The target was an acylphosphatase from Chlamydiota, with this sequence: MKGSLELHAIVHGRVQGVCFRATVTQHANSLGVLGTVKNLPDGTVEIYAQGLQKQLNDLLDLLVRDPGYGSVSSINKSFSEATSLFTDFNVVY

The starting binder was a nanobody (VHH), with this sequence: EVQLQASGGGFVQPGGSLRLSCAASGAPSNVNFMGWFRQAPGKEREFVSAISIIIPDTHYYADSVKGRFTISRDNSKNTVYLQMNSLRAEDTATYYCAWFRYLNPSSGYAYWGQGTQVTVSS

The predicted pose of the binder on its target:
């Protein structure tokens, strides 16, 4: 689909054990963003998200401004062309 | 029952302006946006613009219309508008208003209205 990007983000901070994946899912759903969120063994959270550049930027801003009970110290992010479309936004284990 | 009716289309010269209106009735569920898609003959339906009904003051535009089109909403009337300025021949299409969950029309969660024709020609 034309204009759709894929965000790959690694979120650092107090982001595990604080319902952060549920917070990410709520924000993604509100923005109409498709993808996944997953806890990684190193204590970070991995996000794949697909949408327009502005939708994805809005998601990243919400994660920093409204992380729920956690806190975000940094986000490593990259954007690429979306090639395999997600159909919803899910927590992955 | 959800019903949507787009109006305001017409014939206009390149560089002209049109304002589309969409009147909606009913109570849709599981949607996040109200906005506009368009379809030219022989082409797939494509996203034009959306206004979030969940997050205040949040609007999205396709790159091809950004800076030329402005979406707005009358909150009291469930009416959305599309102000189209600096129209080009490639904007010629049937314009549909919709309630939808995702900006990708293939994602499935949308209530579609009847379209209104916009023709940009000299």
């Amino acid at each position: 689909m034309k204009g759709s990007l894929e965000l790959h983000a690694i979120v650092h901070g107090r982001v595990q054990g604080v319902c952060f994946r549920a917070t990410v899912t709520q924000h993604a759903n509100s923005l109409g963003v498709l993808g996944t969120v997953k806890n990684l063994p190193d204590g970070t959270v991995e996000i794949y998200a697909q949408g327009l550049q502005k939708q994805l930027n809005d998601l990243l801003d919400l994660l920093v401004r409204d992380p729920g009970y956690g806190s975000v110290s940094s986000i490593n992010k990259s954007f690429s062309e979306a090639t395999s479309l997600f159909t919803d936004f899910n927590v992955v284990y | 029952e959800v019903q949507l009716q787009a109006s305001g289309g017409g014939f206009v010269q390149p560089g002209g302006s049109l304002r589309l209106s969409c009147a909606a009735s009913g109570a849709p569920s599981n949607v996040n946006f109200m906005g506009w898609f368009r379809q030219a003959p022989g082409k797939e339906r494509e996203f034009v613009s959306a206004i979030s009904i969940i997050i205040p003051d949040t609007h999205y535009y396709a790159d091809s219309v950004k800076g030329r089109f402005t979406i707005s909403r009358d909150n009291s009337k469930n009416t959305v508008y599309l102000q189209m300025n600096s129209l080009r021949a490639e904007d010629t299409a049937t314009y549909y208003c919709a309630w939808f969950r995702y900006l990708n029309p293939s994602s499935g969660y949308a209530y579609w209205g009847q379209g209104t024709q916009v023709t940009v020609s000299s």

All structures and binding outcomes described here were computed, and none was measured. Residues are numbered sequentially along each chain, not by an antibody scheme.

The site combined target helix residues N29 to L31, K54, Q55 and D58 with loop residues G32 and L52 and strand residue L34. In the binder's CDR1, N32 hydrogen-bonded to the backbone of target N29, and F33 lay against target L31 and G32. CDR2 set I55 against target S30 and L31. In CDR3, Y102 covered target G32 and L34, and L103 met target L52 and Q55. From the framework, F47 touched target L52, while Y60 rested on target K54 and Q55 and hydrogen-bonded to D58. This design was the first reference, meaning the best design so far, from which each candidate was made.

The candidate carrying N32→Y, F33→A and Y102→F was predicted to be a far worse binder than the reference. It could not be placed reliably on the target, so its new contacts were unknown. The edits removed the amide bonded to target N29, the ring against target L31 and G32, and a tyrosine hydroxyl, and any of these losses may have mattered.

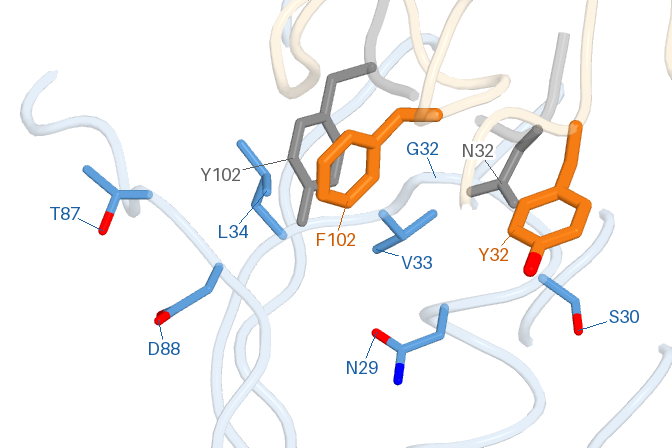
Y102→F and N32→Y, laid onto the reference pose near target N29, G32 and L34, with old side chains gray, new ones orange and target residues blue. Only one of the repeated predictions is pictured each time, with dashes for its possible hydrogen bonds; the text goes by what most predictions agree on, which may be fewer bonds.

Relative to the reference, Y102→R, N104→G and S107→T made the nanobody a much poorer predicted binder. No dependable pose emerged. Binder N104 had only grazed target M1 and L85, and S107 target L34, whereas Y102 had covered target G32 and L34. A charged arginine on that nonpolar patch was a plausible cause, though it was not tested alone.

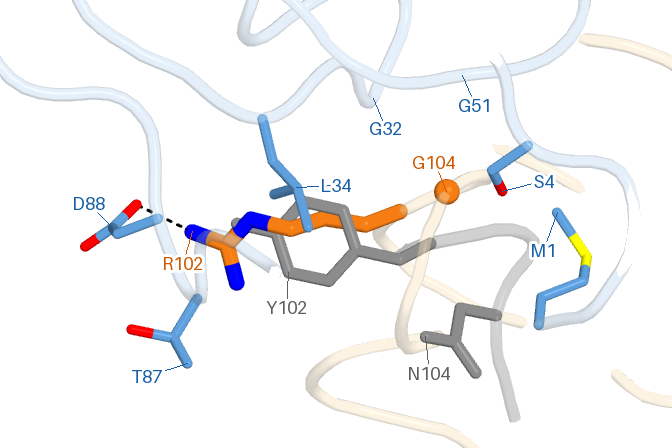
Y102→R and N104→G, with target M1, G32, L34 and D88.

It seemed that N104→L, placed in the reference, was inconsequential for predicted binding. Where the asparagine had brushed target M1 and L85, the leucine settled against both and reached L34. A hydrophobic side chain matched these neighbors chemically, but the added contact brought no clear gain, and the edit was not kept.

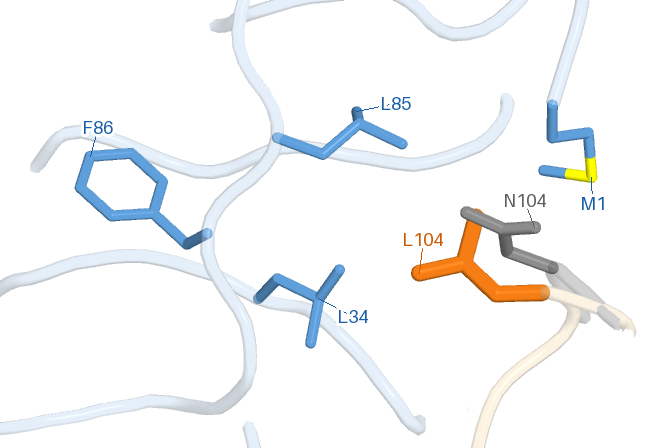
N104→L, with target M1, L34, L85 and F86.

When L103→V was introduced into the reference, modelled binding improved. The shorter side chain held on to target L52 and gave up Q55. Elsewhere, binder N32 gained a hydrogen bond to the backbone of target S30 and binder Y60 reached target L52, while binder F33 drew back from target L31 and G32. The smaller residue may have let the nanobody sit in a more favorable position. This candidate became the reference.

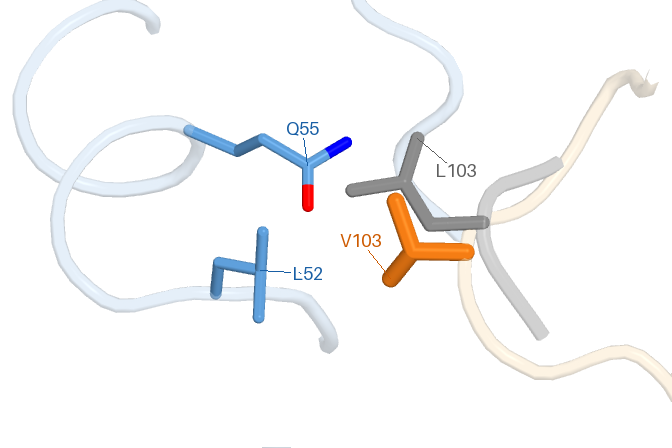
L103→V, with target L52 and Q55.

The candidate with F33→W, Y102→N and S107→G was computed to bind far worse than the reference. Its position on the target was uncertain. In the reference, binder Y102 lay over target G32 and L34 and hydrogen-bonded to D88, a span that asparagine could hardly cover. The other edits altered light contacts, of F33 with target L31 and Q55 and of S107 with target L34, but could have contributed too.

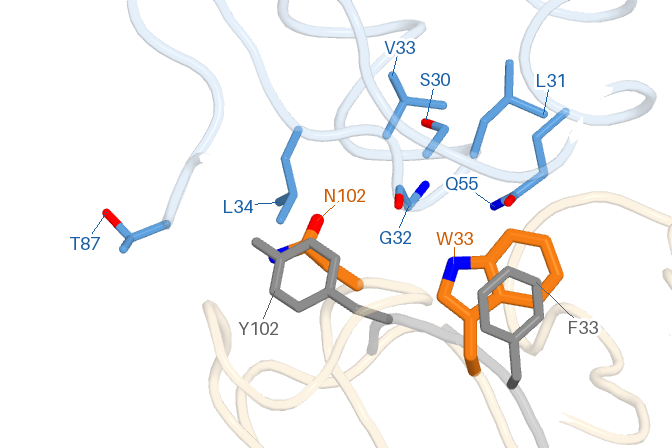
Y102→N and F33→W, with target L31, G32, L34 and Q55.

Compared with the reference, I55→V, V103→I and N104→S gave a poorer predicted binder. Binder V55 kept target S30 but lost L31, and S104 lost the asparagine's contact with target M1. Binder I103 reached target Q55 as well as L52, binder F33 returned to target G32, and the bond from binder N32 to target S30 disappeared. This partly restored the arrangement seen with L103, suggesting that the extra carbon was unhelpful, although the other losses could also explain the result.

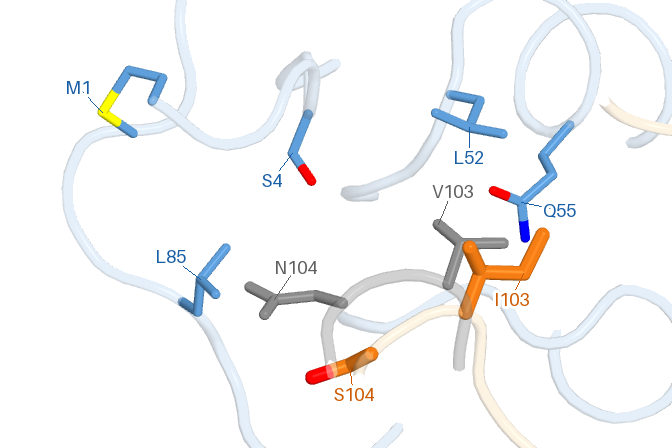
V103→I and N104→S, with target M1, L52 and Q55.

The edit V31→T appeared unfavorable to modelled binding. Neither side chain made lasting contact with the target. Binder F33 gained contact with target L31, but target S30 lost both its hydrogen bond from binder N32 and its contact with binder I54. The effect was presumably indirect, with the more polar residue altering how CDR1 sat.

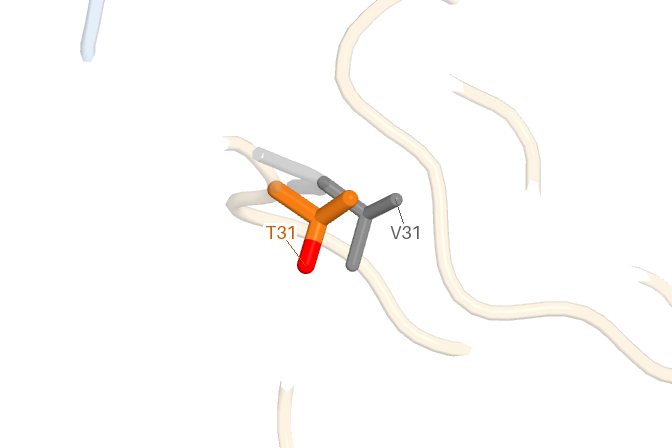
V31→T, with no target residue close enough to be drawn.

When I54→V, R101→W and S106→T were introduced, predicted binding declined sharply. No trustworthy complex was obtained. Binder I54 had rested on target S30, R101 had skimmed target N29, G32 and D88, and S106 had no steady partner. A bulky indole replacing a positive charge near target D88 may have been costly, as may the shorter side chain at 54.

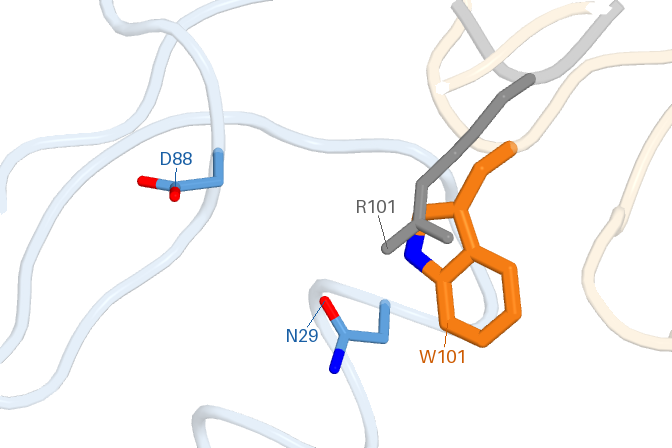
R101→W, with target N29 and D88.

The candidate bearing F33→L, I54→L and S107→T was a worse predicted binder than the reference. Binder L33 stayed in faint contact with target L31 and Q55, L54 still met target S30, and T107 brushed target F86 and T87 in addition to L34. Binder N32 even gained packing against target S30, and binder R101 a hydrogen bond to target N29. The contacts did not explain the decline.

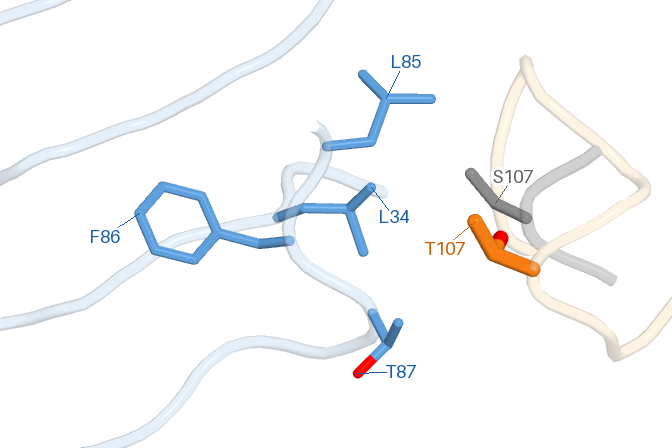
S107→T, with target L34, L85, F86 and T87.

Relative to the reference, F33→L, H59→L and N104→D made a far poorer binder in the prediction. The candidate had no well-defined placement. Binder N104 had lain against target M1, while F33 had only light contact with target L31 and Q55, and H59 with target K54. A carboxylate is costly to strip of water beside a methionine, which made aspartate a suspect, though its effect was not isolated.

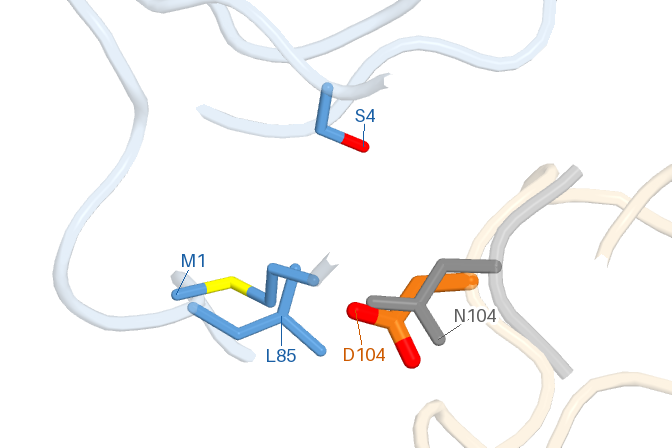
N104→D, with target M1, S4 and L85.

Together, T58→Q, N104→K and S107→N seemed unfavorable to computed binding. Binder Q58 formed a hydrogen bond to target K54, which the threonine had merely grazed, and N107 remained at the fringe of target L34. Binder position 104 exchanged target M1 for L85. The new bond was apparently not enough, perhaps because the lysine brought a charge into nonpolar surroundings.

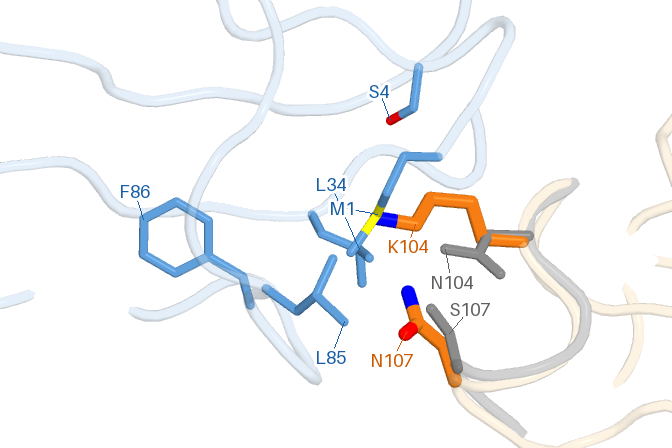
N104→K and S107→N, with target M1, L34 and L85.

When F33→W alone was introduced, predicted binding fell steeply. The phenylalanine had made only glancing contact with target L31 and Q55, yet with tryptophan the nanobody found no reliable pose. There was probably too little room for the larger ring, either at the interface or among the binder's own loops. This edit could have sufficed to spoil the earlier candidate that contained it, leaving the cost of Y102→N unresolved.

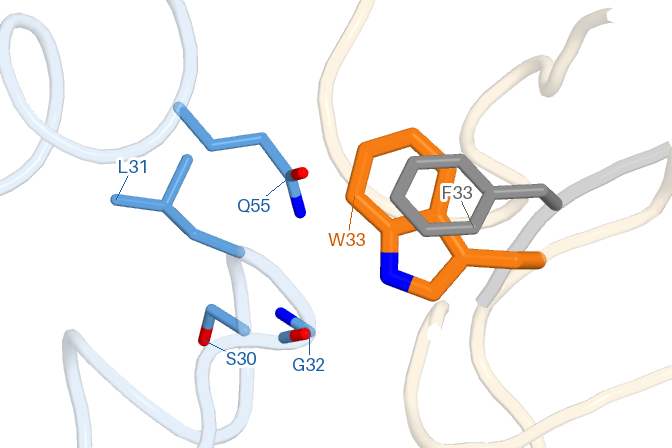
F33→W, with target S30, L31, G32 and Q55.

The candidate with N32→K, T58→E and V103→W was expected to bind far worse than the reference. Its contacts could not be established, but each edit carried a chemical risk. Lysine removed the amide that bonded to the backbone of target N29 and S30. Glutamate put a negative charge near target D58, albeit also near K54, and tryptophan added much bulk where valine had fitted against target L52.

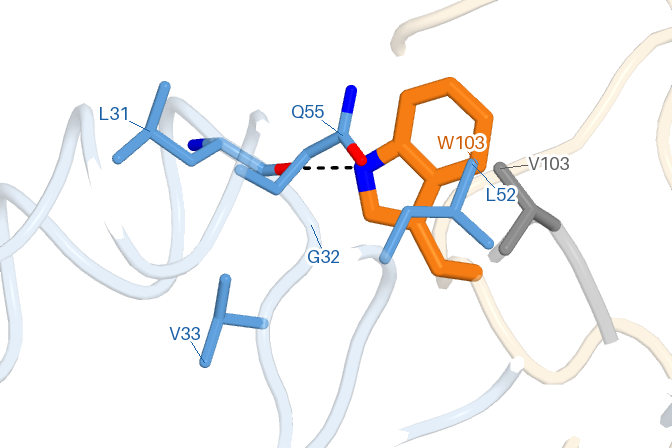
V103→W, with target L31, G32, V33, L52 and Q55.

Relative to the reference, V31→I, N104→F and G108→S made the nanobody a better predicted binder. The asparagine had touched target M1, whereas the phenyl ring spread over target G3, S4, G51 and L52. Glycines leave their backbone exposed, offering a surface that a ring can approach closely. Binder positions 31 and 108 had no steady target contact before or after, so F104 was the likeliest contributor, though indirect effects remained possible. All three edits passed into the new reference.

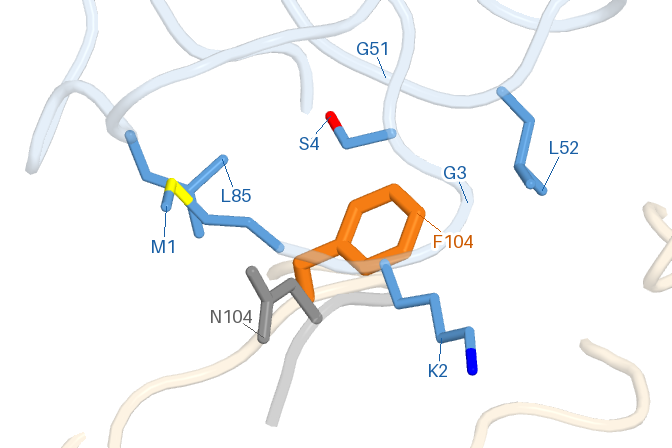
N104→F, with target M1, G3, S4, G51 and L52.

It seemed that F104→Y, S108→G and Y109→A were unfavorable to predicted binding. The tyrosine kept target S4 and L52 and touched M1, but left G3 and G51. Hydrogen bonds from binder N32 to target S30 and from binder Y102 to target D88 were also lost. The added hydroxyl may have displaced the ring, or the edits at 108 and 109, which had no lasting target contact in either form, may have loosened CDR3.

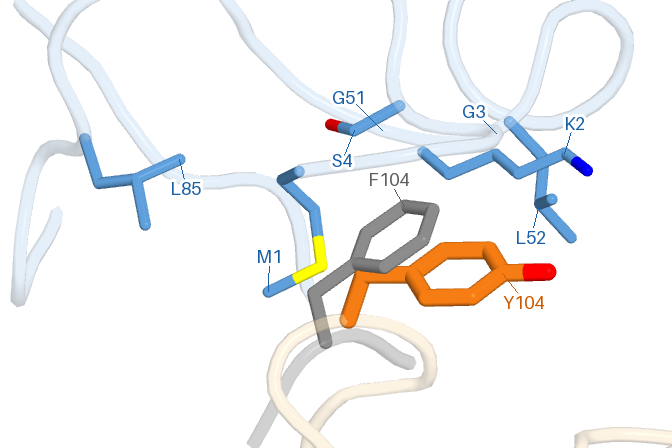
F104→Y, with target M1, G3, S4, G51 and L52.

When F33→K, I55→N and Y102→R entered the reference, modelled binding declined greatly. No credible pose remained. Binder I55 had covered target S30 and L31, and Y102 target G32 and L34 while bonding to D88, with F33 lying loosely by target L31, G32 and Q55. Charged and polar replacements probably suited this largely uncharged patch poorly, although their separate effects were unknown.

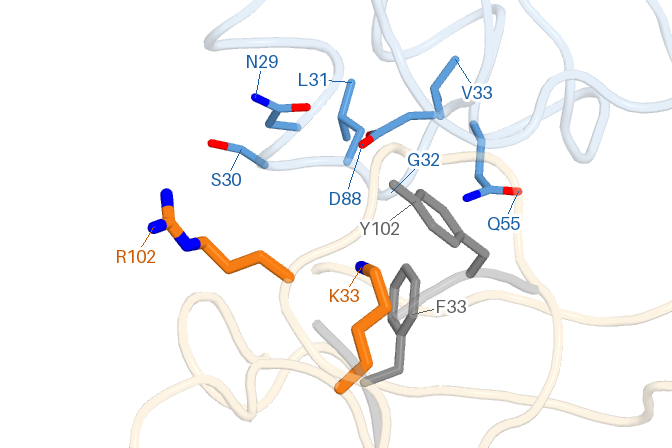
Y102→R and F33→K, laid onto the reference pose near target L31, G32, Q55 and D88.

The candidate carrying I53→V, F104→L and P105→L was predicted to be a better binder than the reference. Binder L104 kept target S4 and G51, gave up G3 and L52, and gained M1, Q50 and L85. Proline at 105 had made no steady contact, but leucine there lay against target L34, L85 and T87. Binder F47 also gained target M1, while position 53 stayed clear of the target. Since leucine at 104 had earlier been neutral, the gain may have depended on the new side chain at 105 or on freeing the backbone from proline. All three edits were kept.

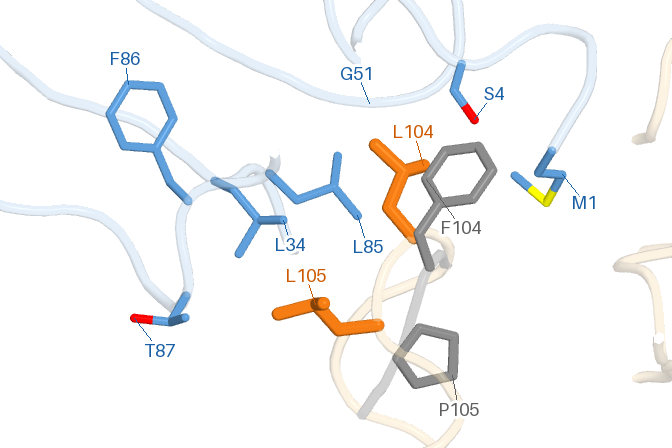
F104→L and P105→L, with target M1, S4, L34, G51, L85 and T87.

That candidate was the best overall, and was predicted to bind far better than the starting nanobody. It carried V31→I, I53→V, L103→V, N104→L, P105→L and G108→S, giving this sequence: EVQLQASGGGFVQPGGSLRLSCAASGAPSNINFMGWFRQAPGKEREFVSAISVIIPDTHYYADSVKGRFTISRDNSKNTVYLQMNSLRAEDTATYYCAWFRYVLLSSSYAYWGQGTQVTVSS

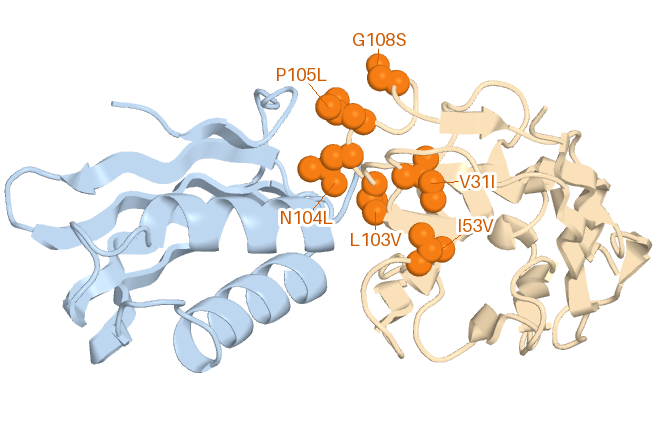
The whole final complex, with the target pale blue, the binder pale orange and the side chains that differ from the start as orange spheres.

The predictions favored a binder with a hydrophobic CDR3 stretch: tyrosine at 102 over target G32 and L34, a compact valine at 103 against target M1 and L52, and leucines at 104 and 105 reaching across target M1, G51, L85 and L34. Phenylalanine also served at 104, and only the valine's benefit was shown by a single edit. Around this stretch, the favored design retained an amide at binder 32 for the backbone of target N29 and S30, isoleucines at 54 and 55 for the patch at target S30 and L31, and phenylalanine at 33. Framework F47 met target M1 and L52, and Y60 met target K54, Q55 and D58, though neither was varied.

The clearest things to avoid in the binder were tryptophan at 33 and threonine at 31, each unfavorable on its own. On the weaker evidence of combined edits, the predictions also disfavored charged or small polar replacements at 104, side chains larger than valine at 103, and the loss of N32, I55 or Y102.